User: A histidine on the target, a 2'-5' RNA ligase family protein from Streptosporangiaceae, meets a tryptophan from a 63-residue minibinder. How should I read mutations to this binder?

The target sequence is: MREQLPPRGESLDERFRKLKFLTDHWSRPAGPRAYYWYLSFGMSPQLRFLVKQCQESIAFPYYDLIPESGLHLTLDRVAYEGEVTPAHLRSIEAAATRALQDMAPFEISIGSLGGTSGALGFSASPATAIERVRDVLREATLSVCPNAPIKTSEFSPHVTVAYCNSARIPAAQIIEVVERLNKLPPVNVAVAGSVLVLLERRQRAYTWQEIFRIPCEPRHSWPPP

The starting binder is: MTPEERRALVEFLAGEISDVPGATAADVKDAAESLFWDDPDEEEVELLYEALLEEVLERARRR

Computed backbone of the complex, before any changes:
Amino acid sequence: MREQLPPRGESLDERFRKLKFLTDHWSRPAGPRAYYWYLSFGMSPQLRFLVKQCQESIAFPYYDLIPESGLHLTLDRVAYEGEVTPAHLRSIEAAATRALQDMAPFEISIGSLGGTSGALGFSASPATAIERVRDVLREATLSVCPNAPIKTSEFSPHVTVAYCNSARIPAAQIIEVVERLNKLPPVNVAVAGSVLVLLERRQRAYTWQEIFRIPCEPRHSWPPP
Amino acid sequence: MTPEERRALVEFLAGEISDVPGATAADVKDAAESLFWDDPDEEEVELLYEALLEEVLERARRR
């Protein structure tokens, strides 16, 4: 009797347009603090402008807008707090550094708002390039912590800009706004590397502590240009 | 989440969904998925969706 989750390939925009109502994102229990991999990317003036334009248009009482310092792209869950030691984290850092040192720098495209009844965000593309970074980091994590609570769900990289804070909000209004906003061109940004964070859910916000960063480095020049 | 937390969520969300005329299993699925937007967990979504759909259908039978 249970319905399957939507198949991969439906865009966040397409899902959002089908909504009948919005839901309160914060009704979910906070849960324990956990370590996550985030993708590090540049906050260019163009991206800041796109975010500002979108957030001004969606500034309804039923949305909690995410400040610039809260914008992030989650790659994977690593461990719940208490499941790993500082030594585990250092080993994960070393493994991930080795795994990423041959990865060429690349850009991603941020744009096209979409989401669920509880959250609105930009899609990040190409998803396959971002997923490759996630998979490399996942392998590094598992090499140190074989029982890491990795995600098995479909990967849909995104940058959240708002969480819905109310129940029973009809979706038609916000759908119309999002459709107009999605005429804005997406913004290309440089991937700067990855970050391991310790994430905490506050009352109506997420905050984190950066544990370490693994910057993107150019490949070695062999042979020399 | 704990079983107690899941039951509380089911009660709240079923109340919200049961008030929407023409709500479908797809609407139930979306509500369950929306709580895991930033932290997708297929097993947690599946558990929540199953319990939520059962409750929504039970309320519909009683009306």

Model: That pair is the target's H158 and the binder's W37, which lies in the loop between the second and third helices. All structures and binding effects here are computed, not measured. Each step mutates the best design so far and is compared with it.

User: Which direction does binding move with A31V and E42D?

Model: Upward, in the prediction, and both mutations are carried forward. In helix 2, A31 only grazes the target's S117, whereas the larger valine rests against its F21 and T23. In helix 3, D42 keeps the contact with target S153 and adds a salt bridge to target R2. Better packing or charge pairing could be responsible, but the mutations come together, so neither can take the credit.

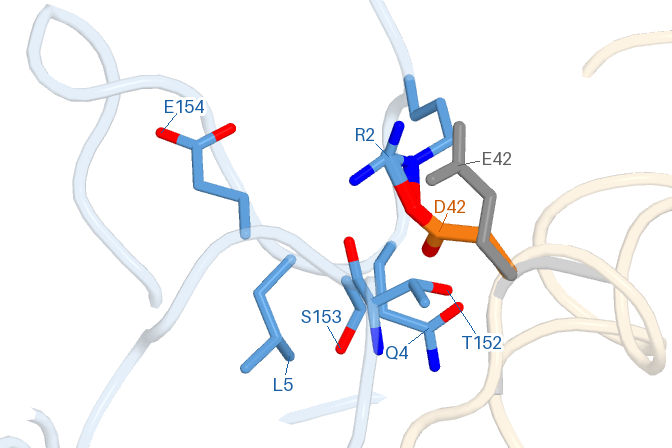
E42D is shown with the old side chain in gray, the new one in orange and target residues, including R2, T152 and S153, in blue. Dashes in these pictures mark polar contacts in a single prediction; only those that persist from model to model count as bonds in the text.

User: Up, down or flat: how does F12K affect binding?

Model: Up, by a large predicted margin, so K12 stays. In helix 1, phenylalanine lies against the target's S27, and lysine keeps that contact while adding a hydrogen bond. A polar partner plausibly suits this serine better than an aromatic ring. Elsewhere, binder E16 gains packing against target R168, while binder V31 and S34 lose contacts with target T23.

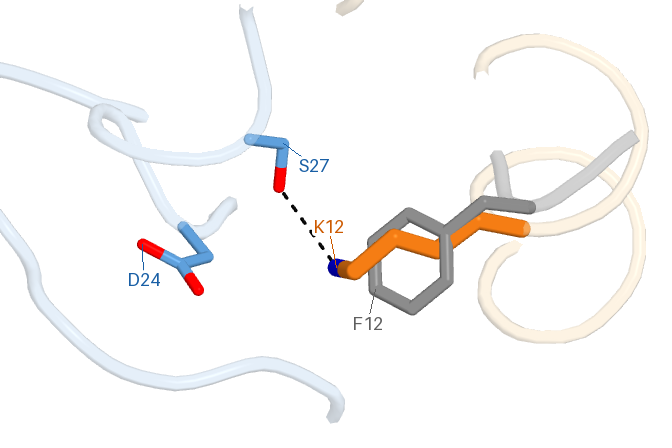
F12K is shown beside target D24 and S27.

User: Is E16Q with W37F a favourable change?

Model: No, it is predicted to be strongly unfavourable, and neither is kept. Phenylalanine occupies the tryptophan's pocket among target L12, T116, A119 and H158, but lacks the ring NH and loses the hydrogen bonds to target H158 and T160. In helix 1, Q16 stays against target A167 but gives up both its negative charge and its contact with target R168. Either mutation could account for the drop.

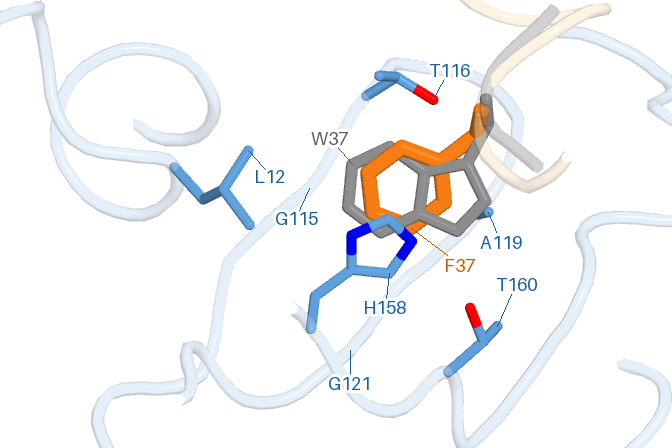
W37F is shown among target L12, T116, A119, H158 and T160.

User: Which way does binding move with D39E?

Model: Upward, as modelled, and E39 joins the best design so far. The loop aspartate forms salt bridges with target R28 and R77 and a hydrogen bond with target Y36. Glutamate keeps the R28 bridge and trades the others for hydrogen bonding and packing with target Y206. The charge is unchanged, so the extra reach probably helps.

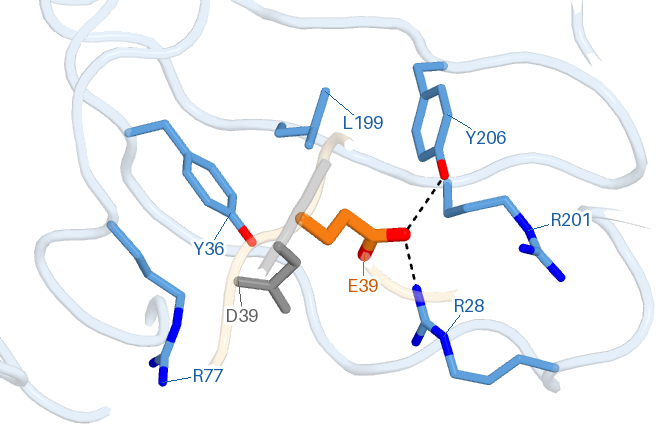
D39E is shown with target R28, Y36, R77 and Y206.

User: Is binding up, down or flat with G15P?

Model: Flat, by prediction, so glycine stays. Either residue at this helix 1 position only brushes the target's R168. Proline often strains a helix, but no clear cost appears here.

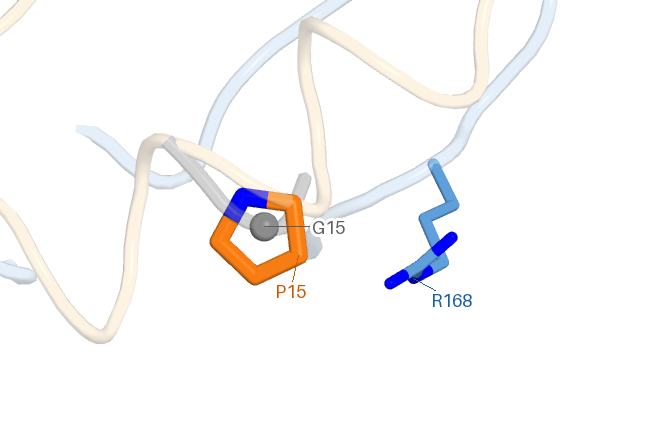
G15P is shown near target R168.

User: Could you say whether M1K is favourable?

Model: It is expected to be very unfavourable, and is dropped. The binder's first residue, methionine, lies against target R28 and P29. Lysine scarcely reaches target P29 and A30, the binder shifts its position, and binder E5 loses P29 too. A nonpolar chain may suit this patch better than a positive charge beside an arginine.

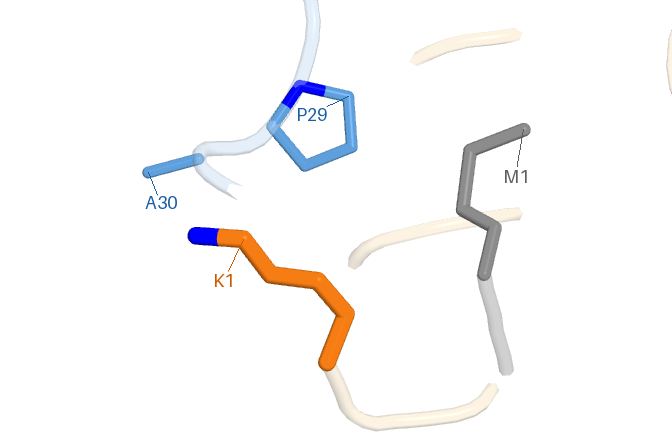
M1K is shown near target P29 and A30, with the old binder laid onto the new pose.

User: Where does P40E take binding?

Model: Nowhere; the prediction stays flat and proline remains. Glutamate preserves this loop position's packing with target Y36 and T74 and its backbone hydrogen bond to target R77, and adds a salt bridge to target K151. Losses elsewhere, including the hydrogen bond from binder K12 to target S27, may cancel that gain.

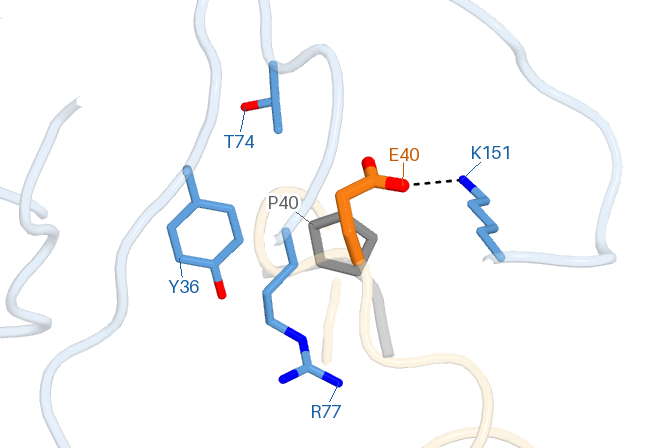
P40E is shown with target Y36, T74, R77 and K151.

User: Up, down or flat for D19E?

Model: Flat, as computed, so D19 stays. At the end of helix 1, the aspartate's salt bridge with target R168 gives way to simple packing by glutamate. That particular bridge seems dispensable, at least while the residue remains acidic.

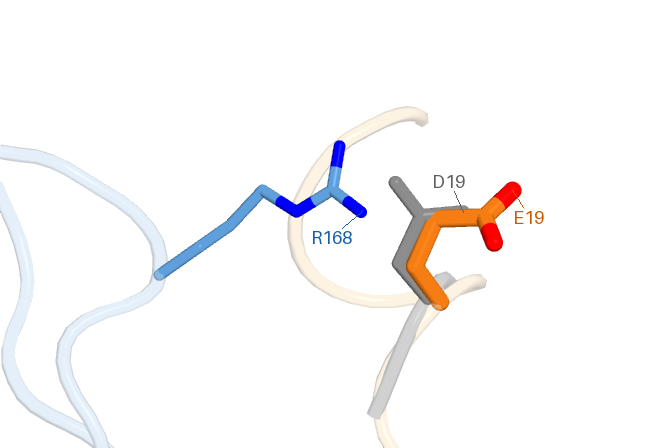
D19E is shown beside target R168.

User: Are W37S and D41W together favourable for binding?

Model: No, predicted binding falls sharply, and both are discarded. Serine leaves the tryptophan's pocket unfilled and loses the hydrogen bond to target H158. Further along the loop, D41 has a salt bridge to target R77 and a hydrogen bond to target Y80, while W41 merely skims target T152 and S153. Both positions lose their partners, so the cost cannot be assigned to one.

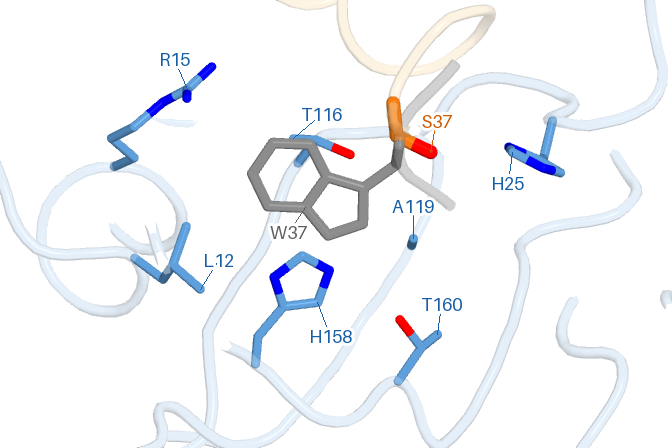
W37S is shown with target L12, H25, T116, A119 and H158.

User: Which direction does binding move with E5F and D30E?

Model: Downward, in the prediction, so neither is kept. In helix 1, F5 touches target P29 as the glutamate does. In helix 2, E30 retains the aspartate's salt bridge to target R15 and hydrogen bonds to target S117, adds a bridge to target R8, and shifts its packing from target T116 to L19 and S117. Binder M1, V20 and S34 lose contacts, which may matter, but the local changes do not clearly explain the decline.

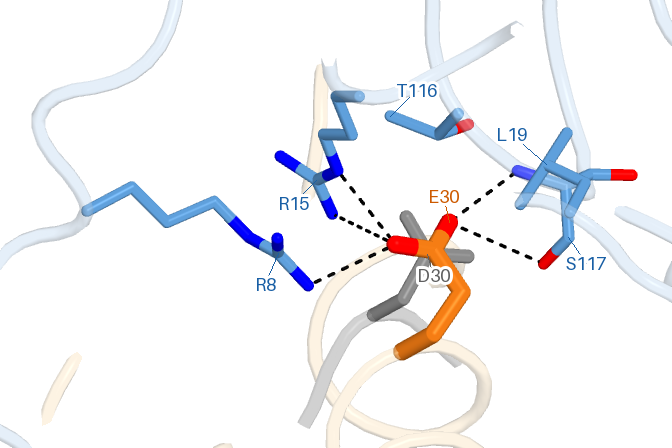
D30E is shown with target R8, R15, L19, T116 and S117.

User: Does E39W send binding up, down or leave it flat?

Model: Down, steeply, as modelled, and E39 stays. Tryptophan settles against target Y36, T74 and K151, abandoning the salt bridge to target R28 and the hydrogen bond to target Y206. With arginines nearby, aromatic bulk appears a poor substitute for an acid.

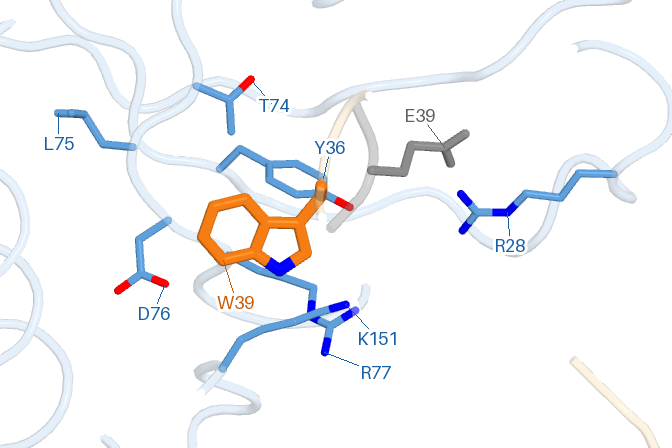
E39W is shown with target R28, Y36, T74 and K151.

User: Would E33W be a favourable change?

Model: No, it is predicted to be unfavourable and is left out. E33 in helix 2 forms a salt bridge with target R15, whereas tryptophan leans on target P6. Binder D30 also loses its bridge to R15, so the likely cost is leaving that arginine without these acidic partners.

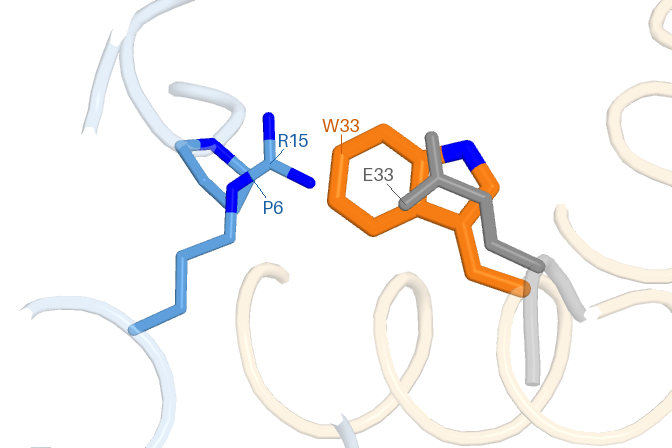
E33W is shown with target P6 and R15.

User: Which way does binding go with V20I?

Model: Nowhere; computed binding is about the same, and valine stays. In the loop after helix 1, valine touches target K20 and F21, while isoleucine touches only F21. Either branched nonpolar side chain seems adequate against that ring.

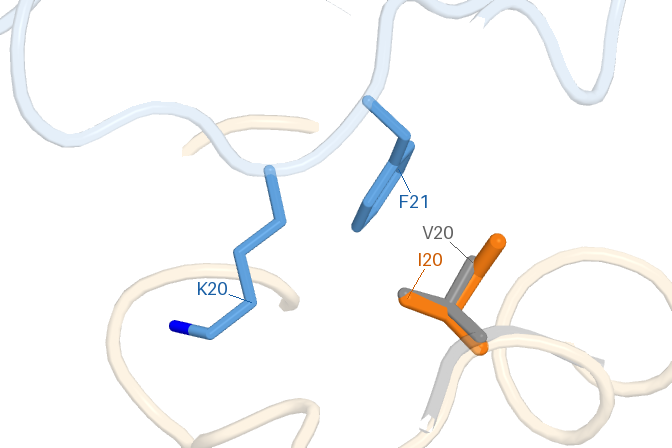
V20I is shown beside target K20 and F21.

User: Up, down or flat: what do E39D and D42E do together?

Model: Down, by prediction, so this return to the starting residues is not kept. D39 regains target R77 and Y36 but loses target Y206. In the best design so far, D42 hydrogen bonds to the side chains and backbone of target T152 and S153, whereas E42 only rests against them. The result agrees with the gain from D39E alone, but does not isolate position 42.

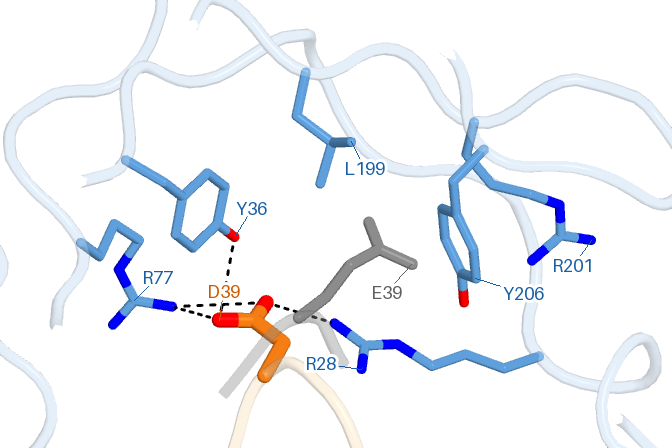
E39D is shown with target R28, Y36, R77 and Y206.

User: Is W37T favourable for binding?

Model: No, the predicted loss is large, and W37 stays. Threonine hydrogen bonds to target T116 and touches target A119, but no longer reaches target L12 or H158. This mutation stands alone, so it ties the loss to position 37 and suggests that a small polar group cannot replace the large ring.

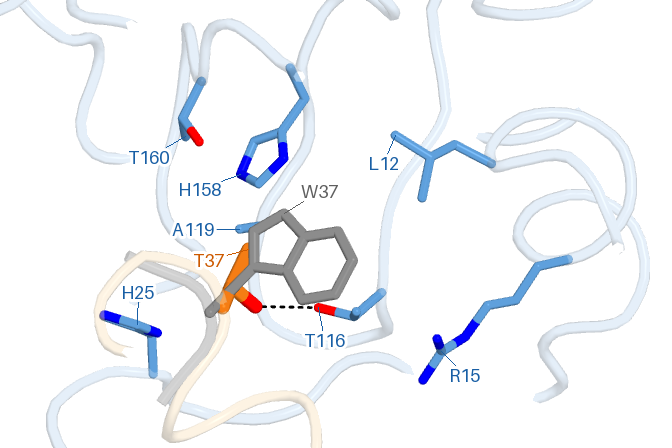
W37T is shown among target L12, T116, A119 and H158.

User: In which direction do D27I and D30Q move binding?

Model: Far downward, as computed, and both are dropped. In helix 2, I27 keeps the contact with target F21 but cannot form the aspartate's salt bridge to target K20. Q30 loses the bridge to target R15 and the hydrogen bonds to target S117, making only glancing contact. Removing negative charge opposite these basic residues is a plausible cause, though each mutation's share is unknown.

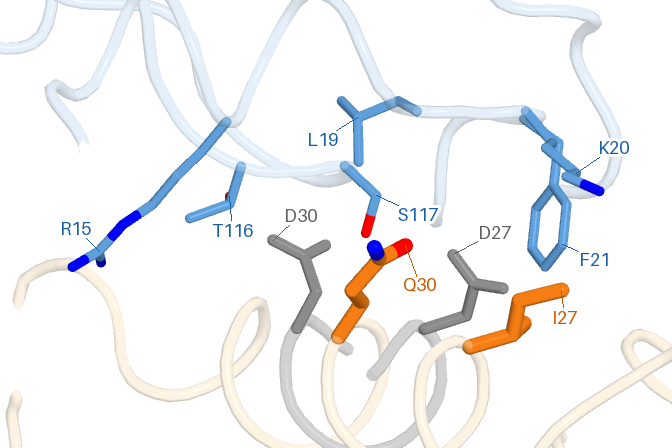
D30Q and D27I are shown with target R15, K20, F21 and S117.

User: Is P21Y up, down or flat?

Model: Flat, in the prediction, so proline stays. Both residues at this loop position sit at the edge of contact with target K20, and the tyrosine ring apparently finds nothing to engage.

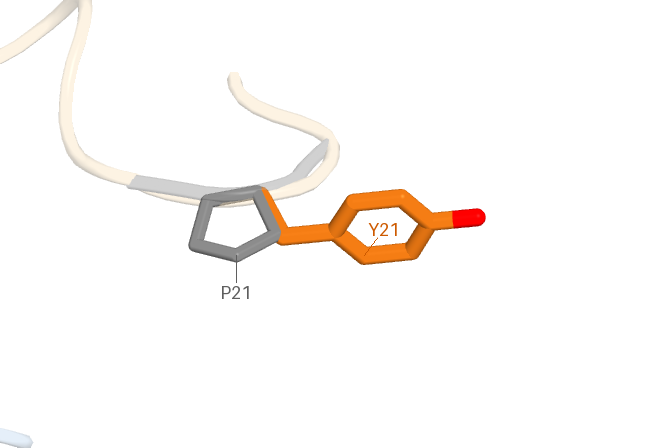
P21Y is shown with no target residue close enough to be drawn.

User: Could you say whether S34Y is favourable?

Model: It is expected to be strongly unfavourable, and is not kept. S34 in helix 2 hydrogen bonds to target T116 and the backbone of target G118, while its own backbone bonds to target H25. Tyrosine still touches T116 and reaches target R15, but loses that network, probably because it is too large to fit where serine does.

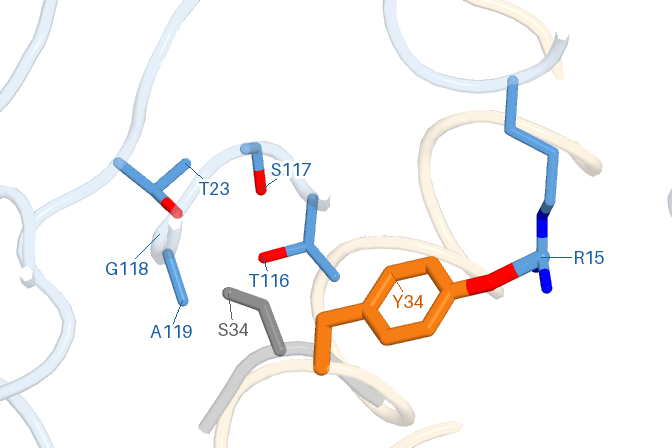
S34Y is shown with target R15, T116, S117 and G118.

User: Which design comes out best overall?

Model: The one carrying F12K, A31V, D39E and E42D. It is predicted to bind far better than the start, and its interface is modelled with confidence.

Its sequence is: MTPEERRALVEKLAGEISDVPGATAADVKDVAESLFWDEPDDEEVELLYEALLEEVLERARRR

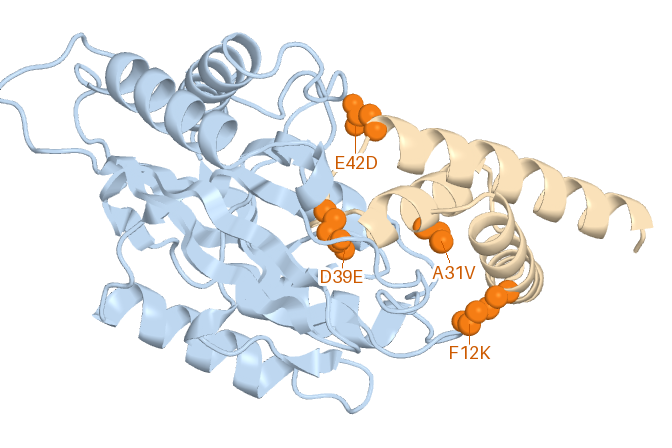
The whole final complex is shown with the target in pale blue, the binder in pale orange and the side chains that differ from the start as orange spheres.

User: What does this target want from a binder?

Model: The predictions favour a tryptophan anchor surrounded by acidic residues. Binder W37 fills the pocket formed by target L12, T116, A119 and H158, and binder D38 hydrogen bonds alongside it. At binder position 39, glutamate does better than aspartate and far better than tryptophan, apparently by reaching both R28 and Y206 on the target. Binder D41 and D42 extend the polar contacts to target R77, Y80, T152 and S153, though neither is varied alone.

On helix 2, the favoured design has acids at 27, 30 and 33 facing target K20 and R15, a small serine at 34, and valine at 31 against target F21. Near the target's S27 to P29, the predictions prefer lysine to phenylalanine at binder position 12, and methionine to lysine at position 1.

They argue against shrinking W37, placing bulky aromatics at 33, 34 or 39, and neutralising 27 and 30 together. The mutations tried at binder positions 15, 19, 20, 21 and 40 make little predicted difference, and as P40E shows, an added salt bridge need not improve a design.